Side chains at the interface of a nanobody and a SnoaL-like protein

The surface covered by this nanobody was a stretch of beta strands on a bacterial SnoaL-like domain-containing protein, together with neighbouring loops. It offered hydrophobic valines and prolines alongside charged and polar side chains, and it extended to the target's C-terminal tail. All the structures and binding effects described here were inferred by computation, and none was observed in an experiment.

The target sequence was: MDEPDPVQRLEDAINSHDPQRVADCFTPDYRSETPHRPAEGFTGSDRVLANWTAIFTRLPDLRAQVLRRATAGPELWSEWEMVGTGPDGTPVVMCGPVIMTTREGRIGWTRFYLSPVAAPASA

The starting nanobody was: QLQLVESGGGLVQAGGSMRLSCAASGFTLTYATGWHRQAPGKQRELVAKIIFSATHYDDSVKGRFTISRDNTKNTVYLQMNSLKVEDTAVYYCAALDKANRRFLWYWGQGTQVTVSS

Predicted starting complex, target first:
Amino acid sequence: MDEPDPVQRLEDAINSHDPQRVADCFTPDYRSETPHRPAEGFTGSDRVLANWTAIFTRLPDLRAQVLRRATAGPELWSEWEMVGTGPDGTPVVMCGPVIMTTREGRIGWTRFYLSPVAAPASA
Amino acid sequence: QLQLVESGGGLVQAGGSMRLSCAASGFTLTYATGWHRQAPGKQRELVAKIIFSATHYDDSVKGRFTISRDNTKNTVYLQMNSLKVEDTAVYYCAALDKANRRFLWYWGQGTQVTVSS
Repeated sequence: MDEPDPVQRLEDAINSHDPQRVADCFTPDYRSETPHRPAEGFTGSDRVLANWTAIFTRLPDLRAQVLRRATAGPELWSEWEMVGTGPDGTPVVMCGPVIMTTREGRIGWTRFYLSPVAAPASA
Repeated sequence: QLQLVESGGGLVQAGGSMRLSCAASGFTLTYATGWHRQAPGKQRELVAKIIFSATHYDDSVKGRFTISRDNTKNTVYLQMNSLKVEDTAVYYCAALDKANRRFLWYWGQGTQVTVSS
């Protein structure tokens, strides 16, 4: 209980805009599952580093916020929102839950449901 | 009705100061809010924004302009100091709204700032 929780550590790393710090939150053999977009799953903290380098390049003002958390056995559940400005100047909003397990304080597996908020239909 | 209403614009002498206000009705300014400006014949450009608790400034205004938010008044402010003629523009407030389960960008109608030499 005295160590930072993995969710808070990840939130802080994302908000630092340091992609190596984000990658350091994960195990080298990390598995990312995206069941709603199965082609986007991947393995390896090297891929986390590459992905977040690209994300921070595209969204240099990205900020993340964890809204709430829960546990289910060995799983940590968290609800996230992220806001940034896309290359065309329009807002980018992402939201959704991330389910994770850890090994030795690092994230070894996620189900990543954080997805872009779709543009609304005309009112 | 969801609205953003700007106020505080007008004529000011170069070197002077001015504070713009933007009051939101029907929602809160929790996620993202900020100020953009558009000078005649130019594209609208970001001036300053707040995303959650983080502030961001265009390089042309850093050190001169300060964005702030007063949650008790549901209002965002732009304090503009050391004004220059090139700061002349229509200033627009913008906010991302989550009220009623929707993420929509809202813009005010704008307030004119004119800086005279």

Residues are numbered sequentially along each chain, without an antibody numbering scheme. In the nanobody's CDR2, Ile51 and Phe52 lay over the target's Arg63 and Val83, while Lys49 paired with target Asp61. Tyr31 of CDR1 and Lys98 of CDR3 engaged target Glu81, and hydrophobic CDR3 residues reached the target's Pro91, Val93 and tail. Each mutant was built from, and compared with, the best design up to that point, called the working design.

The first mutant changed the nanobody's Ile51 to Leu. The isoleucine had rested against target Asp61, Arg63 and Val83. This mutant was predicted to bind worse, and the starting design stayed in place. No reliable structure of the complex emerged, but since the two side chains are isomers, the position probably depended on shape as well as hydrophobicity.

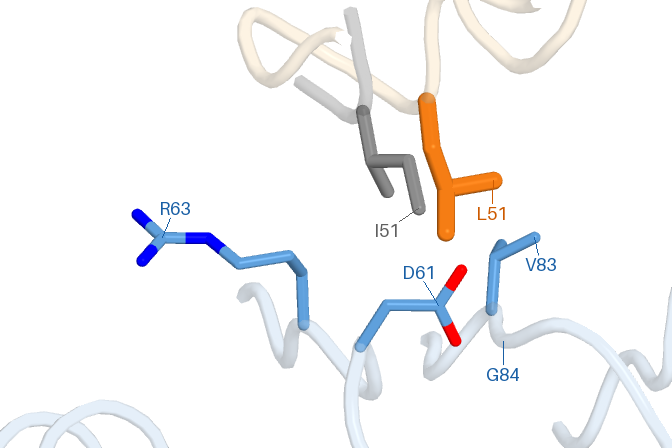
Ile51 to Leu is shown beside target Asp61, Arg63 and Val83, with the old side chain in gray, the new one in orange and target residues in blue. In every panel, a dashed line is a polar contact in that particular model; the discussion ignores those that don't recur across predictions.

The second mutant combined Ile51 to Ala with Phe103 to Trp in CDR3, where the phenylalanine had touched target Val93 and Val117. It was predicted to bind far worse, and its placement on the target was uncertain. Alanine may have left a gap, or tryptophan may have been too bulky, but the two effects could not be separated.

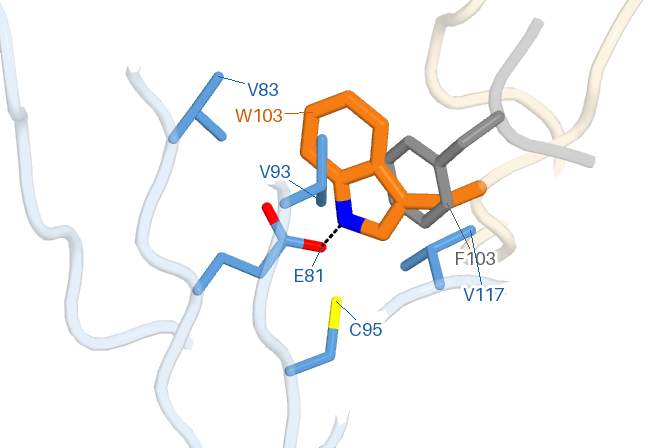
Phe103 to Trp is shown near target Val83, Val93 and Val117.

Next came three CDR2 mutations together: Lys49 to Asn, Ile51 to Tyr and Phe52 to His. The lysine had formed a salt bridge with target Asp61 and a hydrogen bond with Thr85, while the phenylalanine, beside Ile51, had covered target Arg63, Ala64, Gln65 and Val83. Predicted binding was far worse. There was no dependable model to inspect, although removing a charge pair while reshaping a hydrophobic patch was a plausible cause.

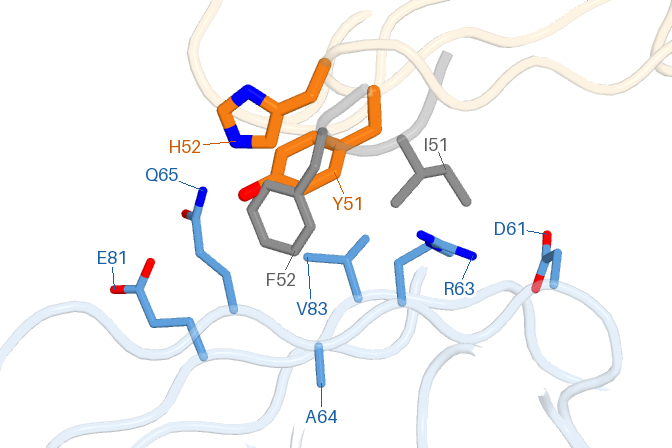
Ile51 to Tyr and Phe52 to His are laid onto the earlier design's pose, near target Asp61, Arg63, Gln65 and Val83.

Another mutant revisited the residues facing target Asp61, with Lys49 to Arg and Ile51 to Lys, and added Leu104 to Trp, replacing a contact with target Pro120. This combination was also predicted to bind far worse and could not be placed with confidence. A lysine at position 51 would have brought positive charge close to target Arg63, which may have contributed.

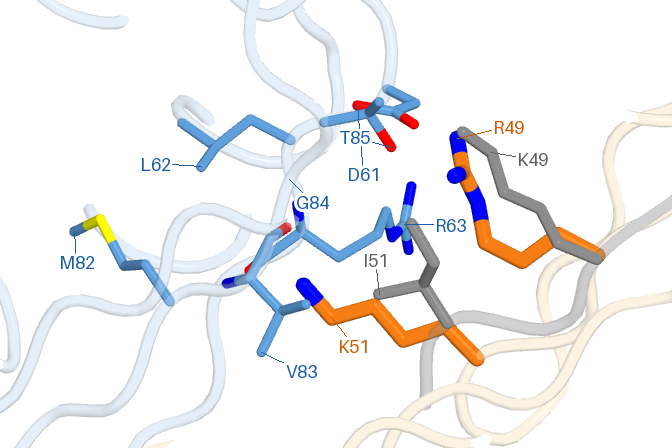
Ile51 to Lys and Lys49 to Arg are laid onto the earlier design's pose, near target Asp61, Arg63, Val83 and Thr85.

Leu104 to Tyr was then made alone, at the CDR3 position that had leaned on target Pro120. The mutant was predicted to bind better and became the working design. The tyrosine lay against target Ala121, and the nanobody's neighbouring Phe103 gained a backbone-to-backbone hydrogen bond with that alanine while losing contact with target Val117. The benefit may therefore have come partly from how the loop lined up with the tail. A side chain can influence bonds that it does not make itself.

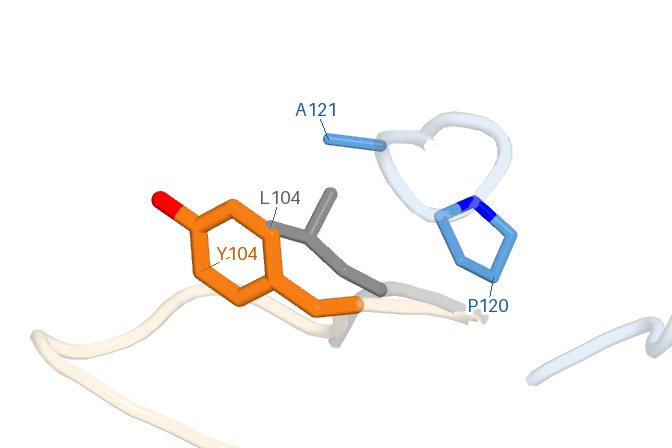
Leu104 to Tyr is shown with target Pro120 and Ala121.

On this background, Ala54 to Ile was paired with Phe103 to Tyr. The CDR2 alanine had touched target Arg63, and the phenylalanine's ring now lay against target Val93 and Pro120. The pair was predicted to bind far worse, with no trustworthy arrangement of the complex. Extra bulk beside the arginine, or a hydroxyl in largely nonpolar surroundings, could have been responsible.

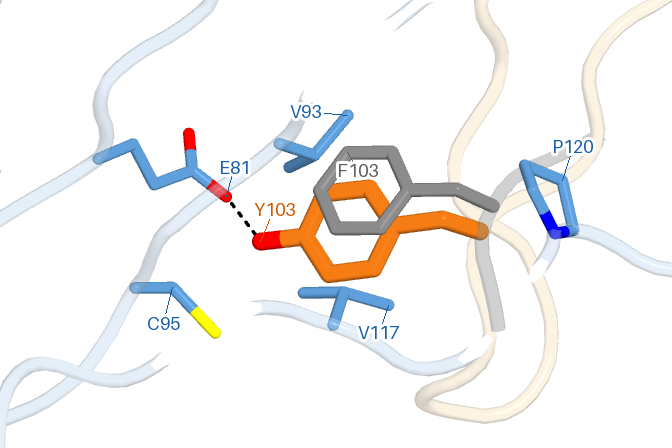
Phe103 to Tyr is shown near target Val93, Val117 and Pro120.

The following mutant altered every CDR, with Thr30 to Arg, His56 to Phe and Trp105 to Ile. In the working design, neither the threonine nor the histidine made a lasting contact. The tryptophan rested on target Pro91, with its backbone hydrogen-bonded to the backbone of target Ala121 and Ala123. The prediction was for better binding, and all three mutations were carried forward.

Arg30 formed a salt bridge with target Glu81 and a hydrogen bond with Gln65, and Phe56 settled against target Asp61 and Arg63. Ile105 preserved the tryptophan's contacts and added target Pro120. Elsewhere in the nanobody, Phe52 reached target Glu81, Arg102 hydrogen-bonded to the backbone of target Ala119, and Phe103 regained target Val117. Both the new charge pair and the added packing could have helped, so no single mutation could take the credit.

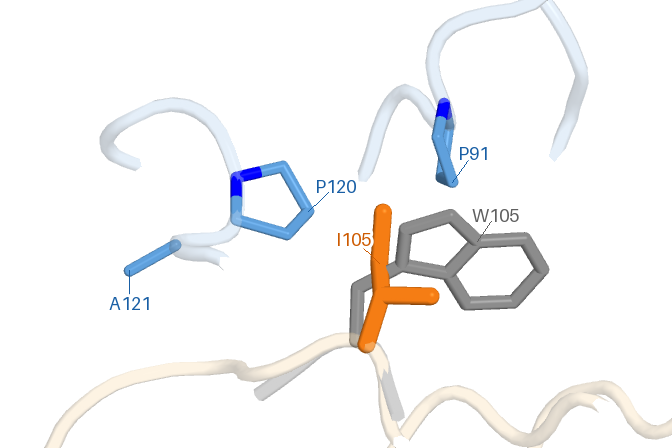
Trp105 to Ile is shown with target Pro91, Pro120 and Ala121.

Ile51 to Asn was then tried with Tyr106 to Phe. The isoleucine still lay against target Asp61, Arg63 and Val83, and the CDR3 tyrosine touched target Ala123. This mutant was predicted to bind far worse, and its binding geometry was unresolved. A polar amide probably suited the surface of Val83 poorly, though loss of the tyrosine hydroxyl may also have mattered.

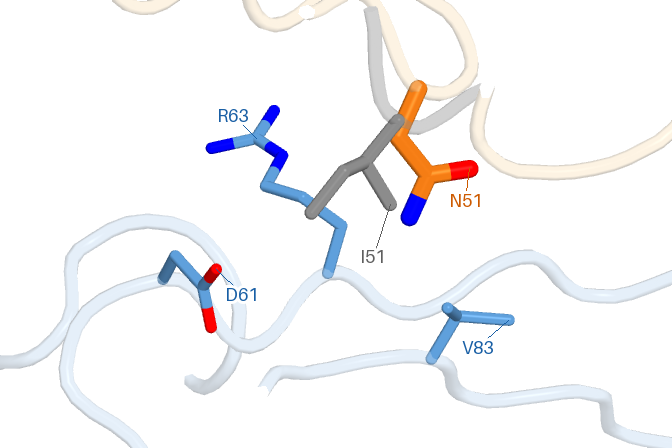
Ile51 to Asn is laid onto the earlier design's pose, beside target Asp61, Arg63 and Val83.

A single mutation, Ile105 to Phe, replaced the side chain that spanned target Pro91 and Pro120. Predicted binding became worse. The ring still touched Pro91, but contact with Pro120 disappeared, as did the backbone hydrogen bond to target Ala123, while the bond to Ala121 remained. Tryptophan had also missed Pro120, suggesting that aromatic rings fitted between the prolines less well than isoleucine did.

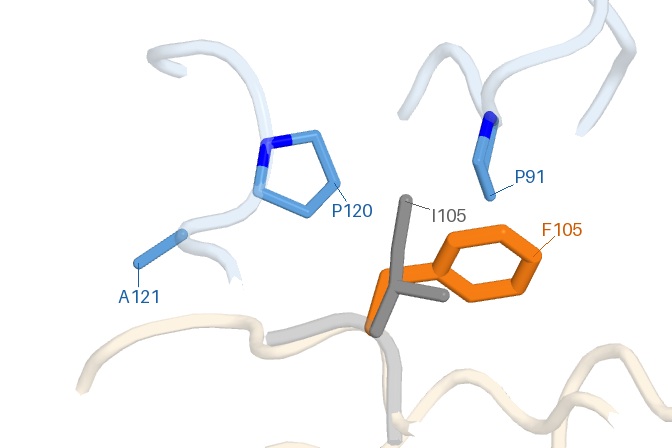
Ile105 to Phe is shown near target Pro91, Pro120 and Ala121.

The same position between the target's prolines changed again with Ile105 to Leu, accompanied by Ala54 to Ile beside target Arg63. Together they were predicted to bind far worse. Leu105 kept its backbone hydrogen bonds but touched neither proline, while Ile54 still met Arg63. Lost packing was a reasonable explanation, but Ile54 had now appeared in two mutants that fared very poorly and may have shared the blame.

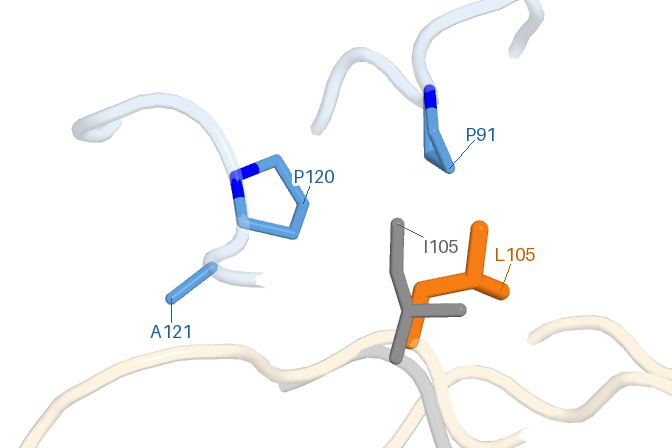
Ile105 to Leu is shown beside target Pro91, Pro120 and Ala121.

The next mutant carried Ala32 to Ile in CDR1 and Ser53 to Asp in CDR2. The alanine had only grazed target Val83, and the serine had no consistent partner. It was predicted to bind better and became the working design. Ile32 now sat against Val83, whereas Asp53 merely brushed target Gln65. The nanobody also gave up some contacts: Phe52 with target Glu81, Phe56 with target Arg63, and Arg102 with target Ala119. Fuller coverage of the valine may have outweighed these losses, although neither mutation was tested alone.

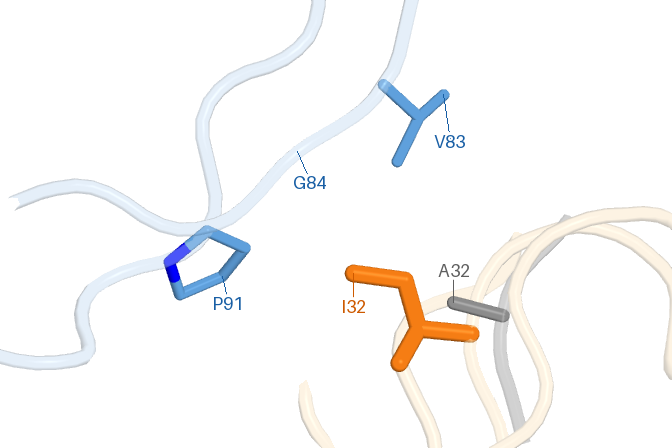
Ala32 to Ile is shown with target Val83, Gly84 and Pro91.

Arg30 to Asp reversed the charge of the CDR1 residue that had bonded to target Gln65 and Glu81. This one change was predicted to make binding far worse. The aspartate found no stable partner on the target. It probably suffered both from its short reach and from placing negative charge near a glutamate, which supported a useful role for the arginine.

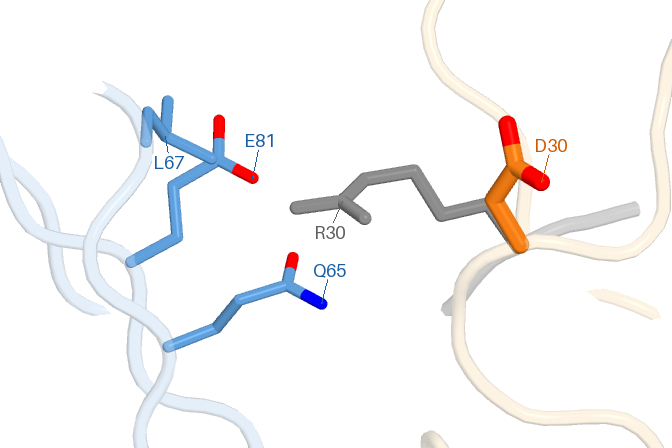
Arg30 to Asp is shown near target Gln65, Leu67 and Glu81.

Tyr31 to Asn, Lys49 to His and Tyr104 to Leu came together. Tyr31 had hydrogen-bonded to target Glu81 and lain against it and Val83, Lys49 had held target Asp61 and Thr85, and Tyr104 had touched target Ala121 and Ala123. The mutant was predicted to bind far worse and yielded no convincing complex. Leucine had already been the poorer choice at position 104, and the shorter residues at 31 and 49 may have added to the damage.

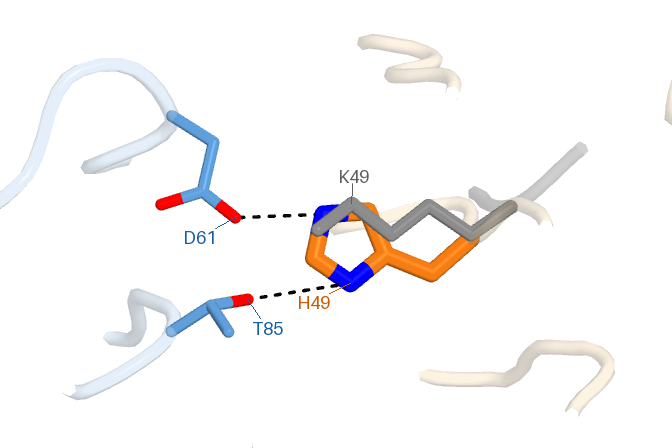
Lys49 to His is shown with target Asp61 and Thr85.

Ile51 to Val trimmed one carbon from the side chain facing target Asp61, Arg63 and Val83. Predicted binding was about the same, and the working design kept isoleucine. Valine still touched Arg63 and Val83 but no longer Asp61. Nearby, the nanobody's Phe52 regained target Glu81 and its Tyr31 lost target Val83. Valine and isoleucine both branch at the beta carbon, whereas leucine branches farther out, which may explain why valine was tolerated and leucine, in the starting design, was not.

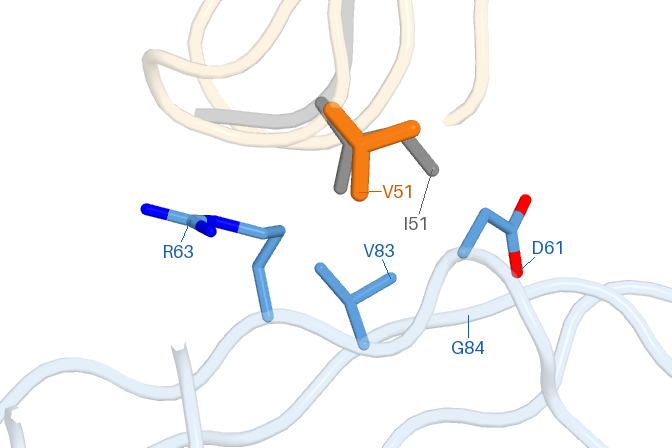
Ile51 to Val is shown beside target Asp61, Arg63 and Val83.

Lys49 to Arg was then tested by itself, preserving the positive charge that faced target Asp61 and Thr85. The mutant was predicted to bind far worse. Arginine retained both the salt bridge and the hydrogen bond, and also pressed against Thr85. In the rest of the nanobody, Leu96 gained target Val93, Phe52 lost target Ala64, and Phe103 lost target Pro120. The larger group may have shifted the interface, but these contacts did not explain so large a decline.

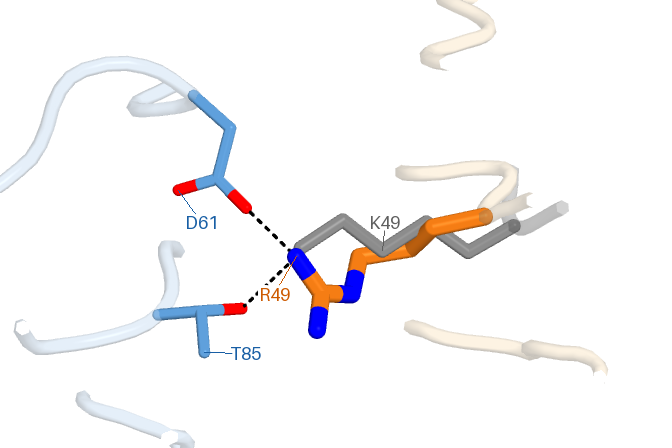
Lys49 to Arg is shown near target Asp61 and Thr85.

Leu96 to Met changed a CDR3 residue that by this stage rested on target Pro91 and Pro120. The prediction was for worse binding. Methionine touched both prolines and also target Val93, so lost contacts could not account for the result. Its more flexible chain may have been costlier to hold in place.

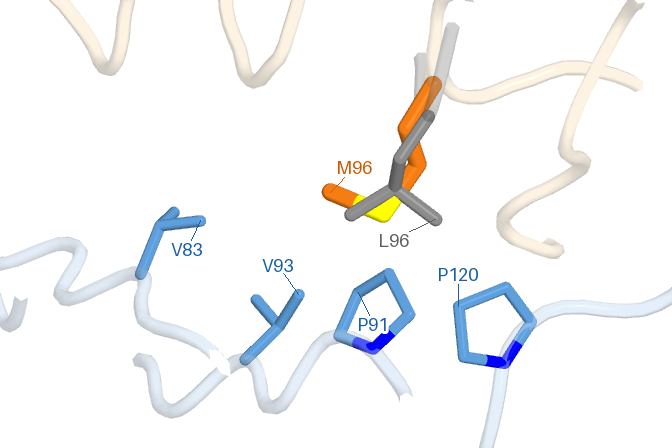
Leu96 to Met is shown with target Pro91, Val93 and Pro120.

A further mutant joined Tyr31 to Gln, Phe56 to Trp and Tyr104 to Arg. On the target, Tyr31 had engaged Glu81 and Val83, Phe56 had touched Asp61, and Tyr104 had covered Ala121 and Ala123. It was predicted to bind far worse, and the model was too uncertain to assign contacts. Replacing two tyrosine rings with flexible polar chains may have cost packing, though the larger ring at position 56 could also have interfered.

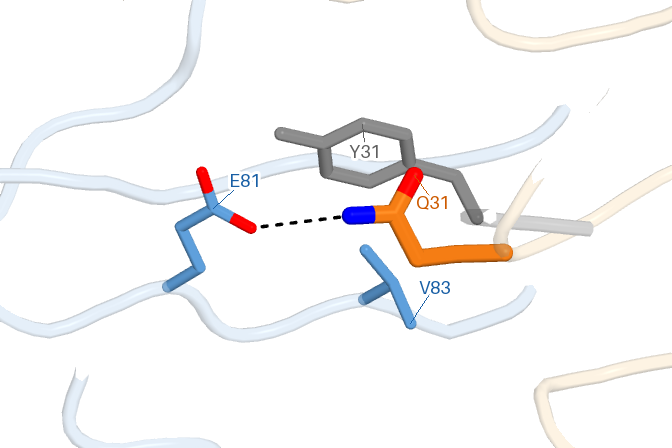
Tyr31 to Gln is shown beside target Glu81 and Val83.

The best design overall thus carried Thr30 to Arg, Ala32 to Ile, Ser53 to Asp, His56 to Phe, Leu104 to Tyr and Trp105 to Ile. It was predicted to bind far better than the starting nanobody, and its interface was modelled with confidence.

Its sequence was: QLQLVESGGGLVQAGGSMRLSCAASGFTLRYITGWHRQAPGKQRELVAKIIFDATFYDDSVKGRFTISRDNTKNTVYLQMNSLKVEDTAVYYCAALDKANRRFYIYWGQGTQVTVSS

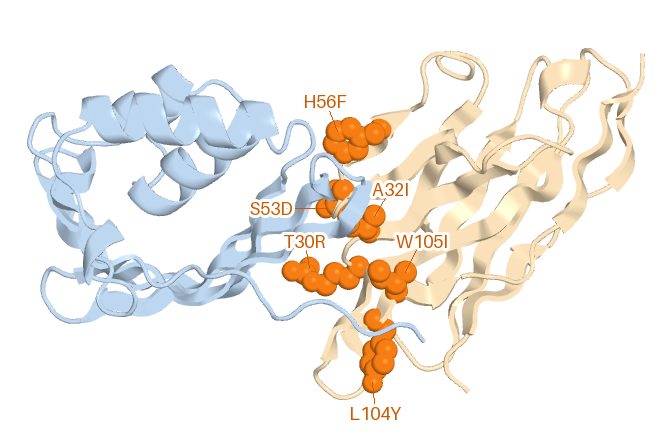
The whole final complex is shown with the target in pale blue, the nanobody in pale orange and the side chains that differ from the start as orange spheres.

Taken together, the predictions favored a binder that covered target Val83 with hydrophobic side chains: a beta-branched isoleucine or valine at 51, accompanied in the best design by Tyr31, Ile32 and Phe52. Around that patch they favored particular positive residues, lysine at 49 for target Asp61 and Thr85, and arginine at 30 for target Glu81 and Gln65, with the binder's Lys98 sharing that glutamate. Along the target's tail, they favored a CDR3 that made backbone hydrogen bonds through positions 103 and 105, with tyrosine at 104 against the alanines, and leucine at 96 and isoleucine at 105 against target Pro91 and Pro120.

The predictions argued against aspartate at binder position 30, arginine at 49, leucine at 51, methionine at 96 and phenylalanine at 105. Polar residues at 51, isoleucine at 54, larger aromatics at 103 and replacements of Tyr31 also fared poorly, although only in combination with other mutations. On this surface, the predictions favored a matching side-chain shape as well as a matching charge or hydrophobicity.